Scientist: The target is the Xre/MbcA/ParS-like antitoxin toxin-binding domain protein of Deinococcus sp. Leaf326: MMTTIPGSKPIMLVNGVPIYPQEERTTPVTEAEVEQLALTLTGSAQSAHAWMDRPNVTLRGQTPREAVRAGQGQRAVGILQAF

The starting binder is a nanobody, numbered sequentially along its chain: DVQLVESGGGLVQAGGSLRVSCAASGRTDSIIAMGWFRQAPGKEREFVAAISRRIDRTYYADSVKGRFTISRDSAKNTVYLQMNSLKPEDTAVYYCAAITELGDGGATDAESYNYWGQGTQVTVSS

Predicted structure:
């Protein structure tokens, strides 16, 4: 099942798995995808998990996990894309 | 904790080239990205370049694009800033810095950087 628009380019590869911008996707970004991106950047599953549950000013005080559950997971991806 | 040690600064004529290096030690596996900032006398510190540790992503200030190149070694504990076509306005103390925690900003924001080197002077004479 396709999760992105054909011809889309990923923002990065995570263990060979592409992560796409929201505008290039046919489905919302998942918690697992966001956490995996954070893991790739930090190199630490513990750090990635902690970040998912830490309130974030860019997310108006929501945690990344809360933002994903509210349908705004691309905002959390946007934070990670700046690294 | 992470320690950062810069080297390679010096005096160079305008139009010349210089490479500065930054060696990281300590808890280097915690590093997310490394970057270079510079501060000239009487000016605010400004972003120069940054490189992600684990993905192929680099960032450059507009003022240095095409002239400066940031790179890292295979172990990813040393970053280099190759500075070509140097101008007198590039004269500054160059600081190496590292991000070790994901925060609200990104690799071009000085407030994202948890650790800083002591700086190395680069002077470009006319």

Where do they meet?

Colleague: The site includes the target's helical Leu41, Thr42 and Trp51, its Asn56 to Thr58 loop, and its last residues, Gln81 to Phe83. The nanobody's Ile32 in CDR1, Tyr59 in CDR2, and Ile99 and Leu102 in CDR3 surround Phe83. All structures and effects here are a model's predictions, plausible but untested by experiment.

Scientist: Taking the best design so far as the baseline each time, what do I99V and A110E do?

Colleague: The predicted effect is neutral, so neither stays. In CDR3, the shorter valine still reaches the target's Phe83, while position 110 has no lasting contact as alanine or glutamate.

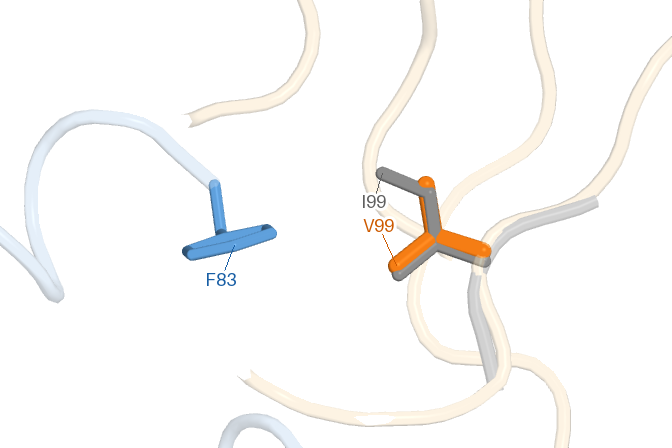
I99V beside the target's Phe83, with the old side chain gray, the new one orange and target residues blue. Throughout, dashed lines are the polar contacts of just the one model drawn; some don't hold up in repeat predictions, and the text doesn't count them.

Scientist: And R54Y with G103I?

Colleague: That pair scores below the baseline and is dropped. The binder's Arg54, in CDR2, hydrogen-bonds to the backbone of the target's Leu41 and Thr42; tyrosine merely rests against them. Ile103 adds little contact, and the binder's Ile32 loses Leu41 and Phe83. The missing bonds may matter, though either substitution could be responsible.

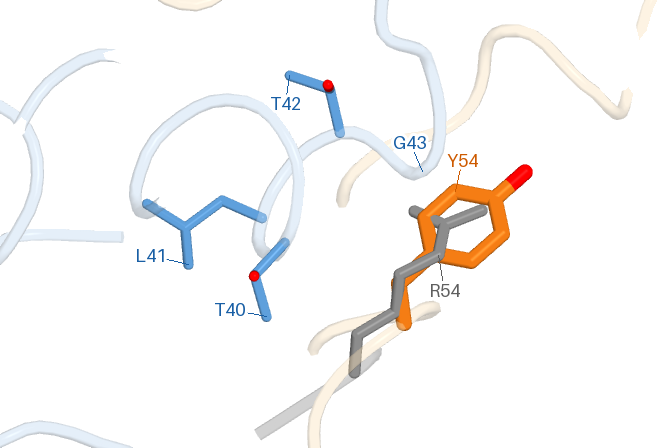
R54Y with target residues Thr40 to Gly43.

Scientist: What about G103K and G105R?

Colleague: Affinity is expected to stay about the same, and the baseline stands. Like the glycines they replace, both CDR3 residues only graze the target, so their positive charges seem to find no partner.

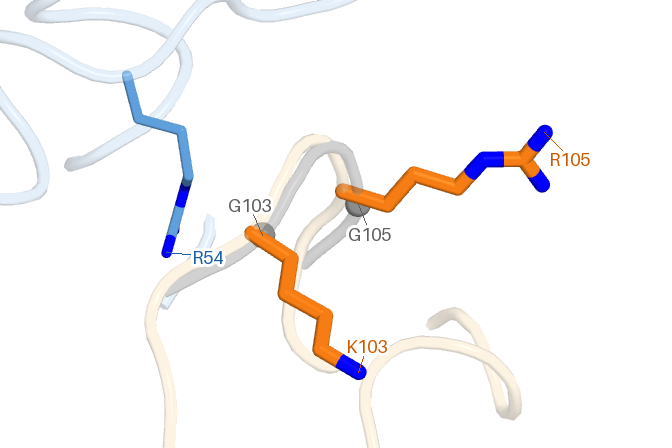
G103K and G105R with the target's Arg54.

Scientist: How do G105Y and S112T fare?

Colleague: They score above the baseline, and both are carried forward. Tyr105 lightly brushes the target's Val57 and Thr58 as well as Phe83. Thr112, also in CDR3, lies against Phe83, where serine had no steady contact. Extra nonpolar surface could explain the gain, but this step cannot divide the credit.

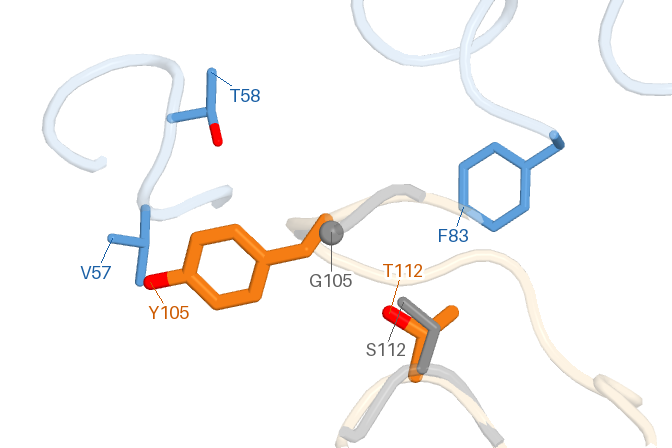
G105Y and S112T with the target's Val57, Thr58 and Phe83.

Scientist: What happens with Y59N?

Colleague: It scores level with the baseline, so tyrosine stays. Tyr59 hydrogen-bonds to the backbone of the target's Gln81 and Phe83 and leans on Ala82 and Phe83, whereas asparagine just skims Ala82. The contacts don't explain why that loss costs so little.

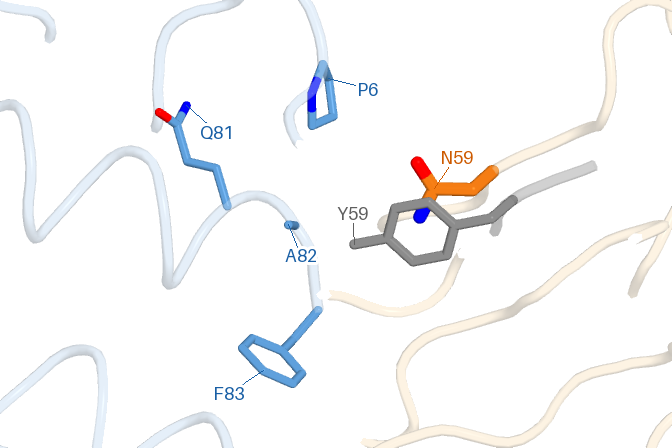
Y59N with the target's Pro6, Gln81, Ala82 and Phe83.

Scientist: And I55E together with D104T?

Colleague: The predicted effect is strongly negative, and both are discarded. In CDR2, glutamate gives up Ile55's hydrophobic contact with the target's Met12 and Leu41. In CDR3, threonine still touches the target's Val57 but loses Asp104's hydrogen bonds to Asn56 and Thr58. The binder's Arg54 also lets go of the Leu41 and Thr42 backbone, so there are several possible causes.

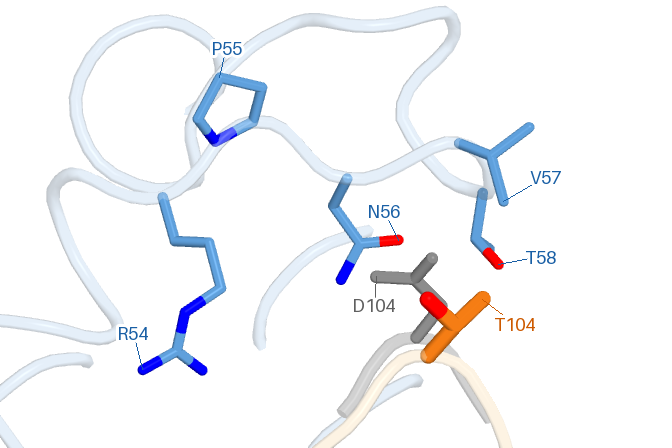
D104T with target residues Arg54 to Thr58.

Scientist: What does G106Q do?

Colleague: It is expected to reduce affinity sharply, so glycine remains. Gly106 in CDR3 sits just off the target's Ala82 and Phe83, and glutamine actually makes firmer contact with Ala82. My inference is that the loop needs glycine's small size or backbone freedom here.

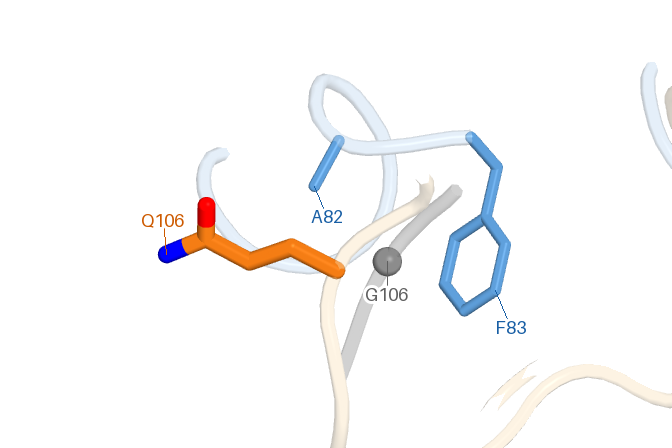
G106Q beside the target's Ala82 and Phe83.

Scientist: How about D104V and G106A?

Colleague: Together they score far below the baseline and are set aside. Val104 touches the target's Val57 but loses the bonds to Asn56 and Thr58, as threonine did. Ala106 hardly reaches Ala82, and the binder's Ile32 slips off Phe83. Either a branched residue at 104 or the loss of glycine could be at fault.

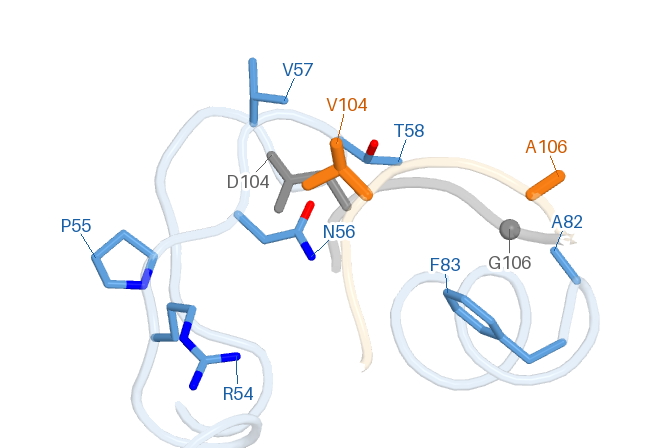
D104V and G106A with target residues Arg54 to Thr58, Ala82 and Phe83.

Scientist: And Y59F?

Colleague: This substitution is expected to enhance affinity, and it joins the baseline. The ring stays against the target's Ala82 and Phe83, although the backbone bonds go with the hydroxyl. New hydrogen bonds link the binder's Arg57 to the Leu80 backbone, and its Gly103 backbone to the target's Asn56. Perhaps removing the hydroxyl lets the interface settle better; with the asparagine result, it suggests tyrosine's bonds were worth little.

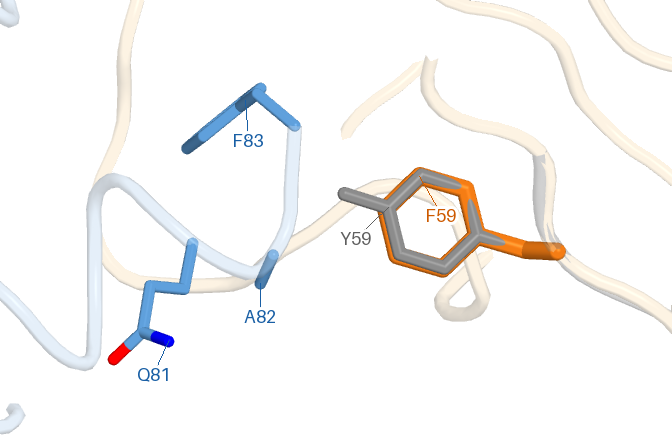
Y59F with the target's Gln81, Ala82 and Phe83.

Scientist: What comes of R54T?

Colleague: The predicted effect is negative, so arginine is kept. Threonine bonds to the target's Thr40 backbone in place of Leu41 and Thr42, and the binder's newly gained bonds to Leu80 and Asn56 disappear. Arginine's long reach and hydrogen-bond donors probably suit the exposed carbonyls at this helix end in a way neither threonine nor tyrosine matches.

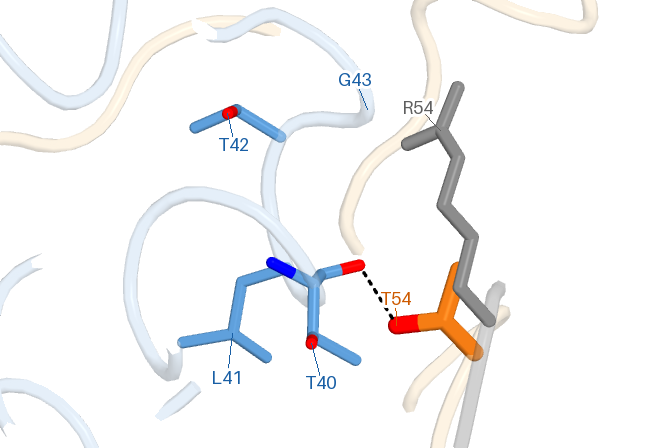
R54T with target residues Thr40 to Gly43.

Scientist: What about S52I with D104S?

Colleague: The pair scores above the baseline and is adopted. In CDR2, Ile52 trades serine's bond to the target's Phe83 backbone for nonpolar contact with that residue. Ser104 hydrogen-bonds to Asn56 and the Val57 backbone, which aspartate was not doing in the preceding baseline, and keeps the backbone link to Thr58. A small, unbranched polar group seems to fit that loop, though the substitutions are untested separately.

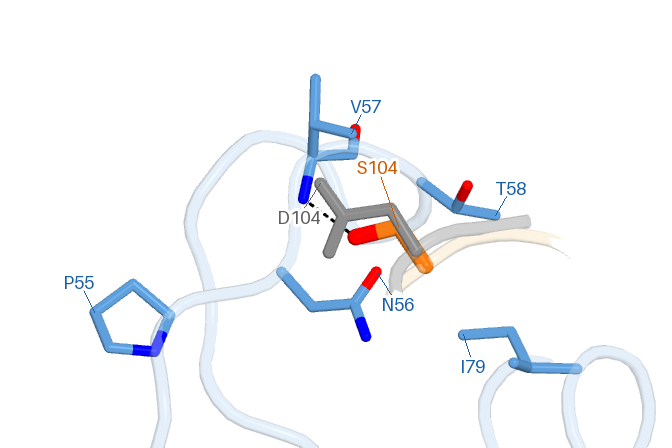
D104S with target residues Pro55 to Thr58 and Ile79.

Scientist: And I32A plus F59L?

Colleague: They are expected to reduce affinity greatly, and neither is retained. Ala32 loses the target's Phe83 and scarcely reaches Leu41 and Thr42, while Leu59 only skims Ala82 and Phe83. Shrinking both probably opens the hydrophobic enclosure around Phe83. The earlier tolerance of asparagine at 59 casts suspicion on I32A, without isolating it.

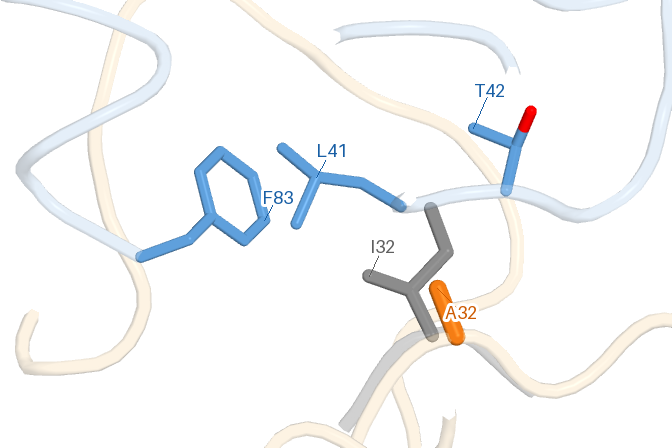
I32A with the target's Leu41, Thr42 and Phe83.

Scientist: What if I52S and T112S restore those serines?

Colleague: The predicted effect is about nil, so Ile52 and Thr112 remain. Ser52 regains its bond to the target's Phe83 backbone, Ser112 loses contact, and the binder's Ile55 returns to Met12 and Leu41. That hints that D104S and G105Y drove the earlier gains, although these two reversions could offset each other.

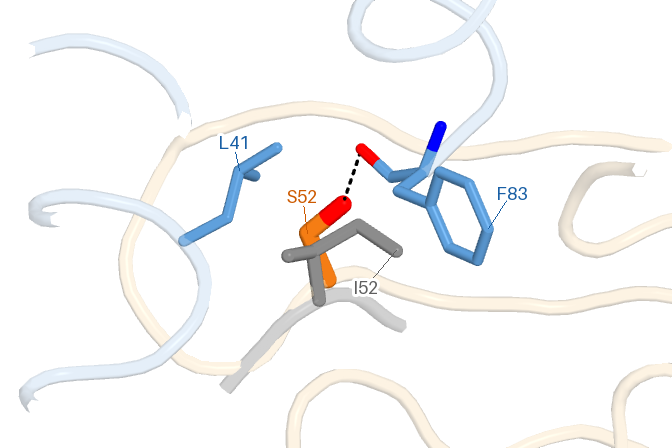
I52S with the target's Leu41 and Phe83.

Scientist: How does R57P fare?

Colleague: It scores far below the baseline and is rejected. Arg57 in CDR2 hydrogen-bonds to the backbone of the target's Gln81 and Phe83. Proline still touches Phe83 but has no donor to offer. The lost bonds are a likely cause, and proline may also distort the binder's backbone.

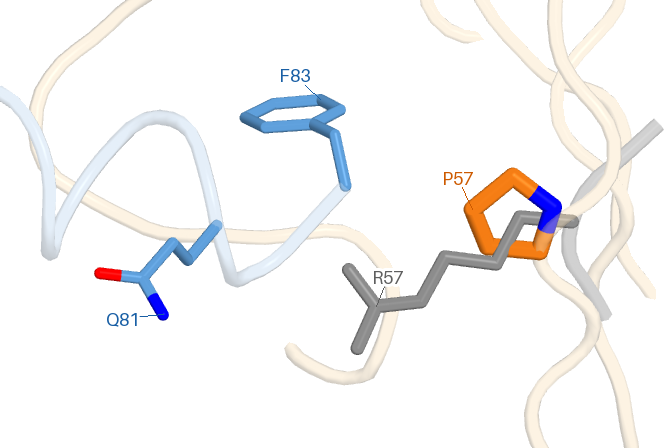
R57P with the target's Gln81 and Phe83.

Scientist: And I55F with A107K?

Colleague: Here the predicted effect is heavily negative, leaving the baseline as it is. The binder's Phe55 gains contact with the target's Thr40. Lys107 in CDR3 keeps alanine's backbone pairing with Ala82, bonds further to it and touches Phe83. Yet the binder's Ile32 loses Phe83, and its Arg54 loses the bonds to Leu41 and Thr42. The added bulk may displace those neighbors.

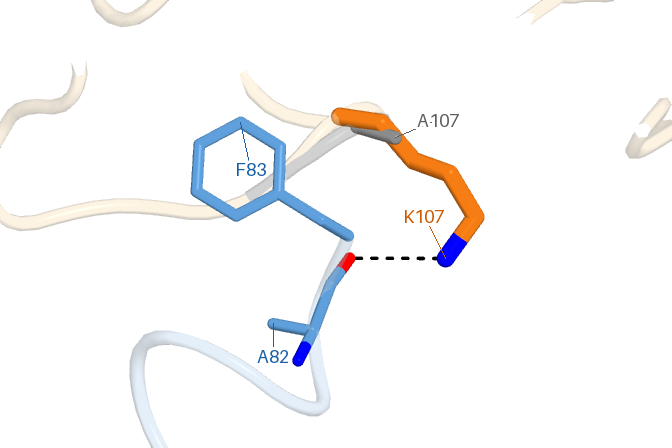
A107K with the target's Ala82 and Phe83.

Scientist: What do F59E and G106S do?

Colleague: They are expected to reduce affinity, so they are left out. Glu59 loses the ring's contact with the target's Ala82 and Phe83. Ser106 gains contact with Phe83, but the binder's Arg54 again loses its bonds to Leu41 and Thr42. A negative charge near the target's chain end may be unwelcome, and replacing Gly106 is also suspect.

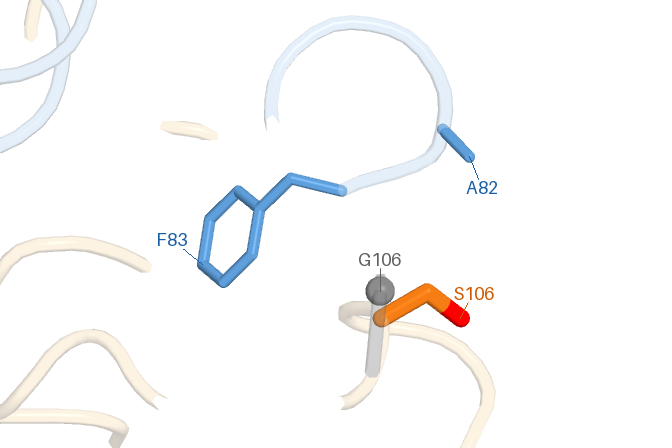
G106S with the target's Ala82 and Phe83.

Scientist: Which design comes out best overall?

Colleague: The one carrying S52I, Y59F, D104S, G105Y and S112T. It scores far above the start, and its interface is predicted with confidence: DVQLVESGGGLVQAGGSLRVSCAASGRTDSIIAMGWFRQAPGKEREFVAAIIRRIDRTFYADSVKGRFTISRDSAKNTVYLQMNSLKPEDTAVYYCAAITELGSYGATDAETYNYWGQGTQVTVSS

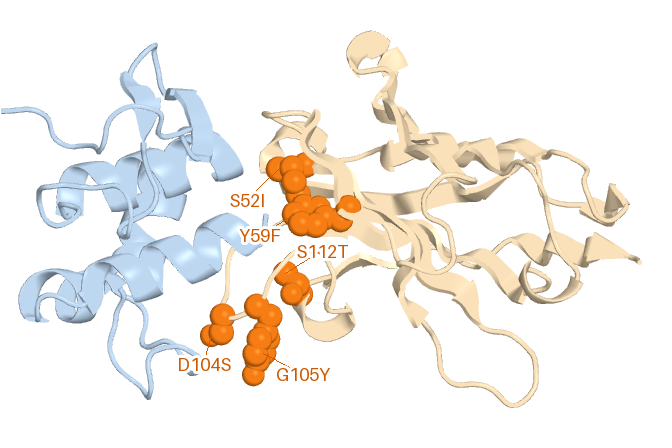
The final complex, with the target pale blue, the binder pale orange and side chains that differ from the start as orange spheres.

Scientist: So what does this target want from a binder?

Colleague: The predictions favor a hydrophobic enclosure for its Phe83, built from the binder's Ile32, Phe59, Ile99 and Leu102, with valine apparently tolerated at 99 and serine at 52 and 112. They favor arginine at binder position 54, bonding to the Leu41 and Thr42 backbone, and at 57, bonding to the Gln81 and Phe83 backbone. Along the target's Asn56 to Thr58 loop, the preferred combination is a small polar serine at 104 and tyrosine at 105, which rests on Val57 in the final model. Gly106 is best kept, beside Ala107 and its backbone pairing with the target's Ala82.

The clearest things to avoid are glutamine at 106, proline at 57 and threonine at 54. Evidence from paired substitutions also argues against any other side chain tried at 106, threonine or valine at 104, shrinking Ile32, glutamate at 55 or 59, and added bulk at 55 and 107. A new contact is no guarantee of better predicted affinity, especially when existing backbone bonds are lost alongside it.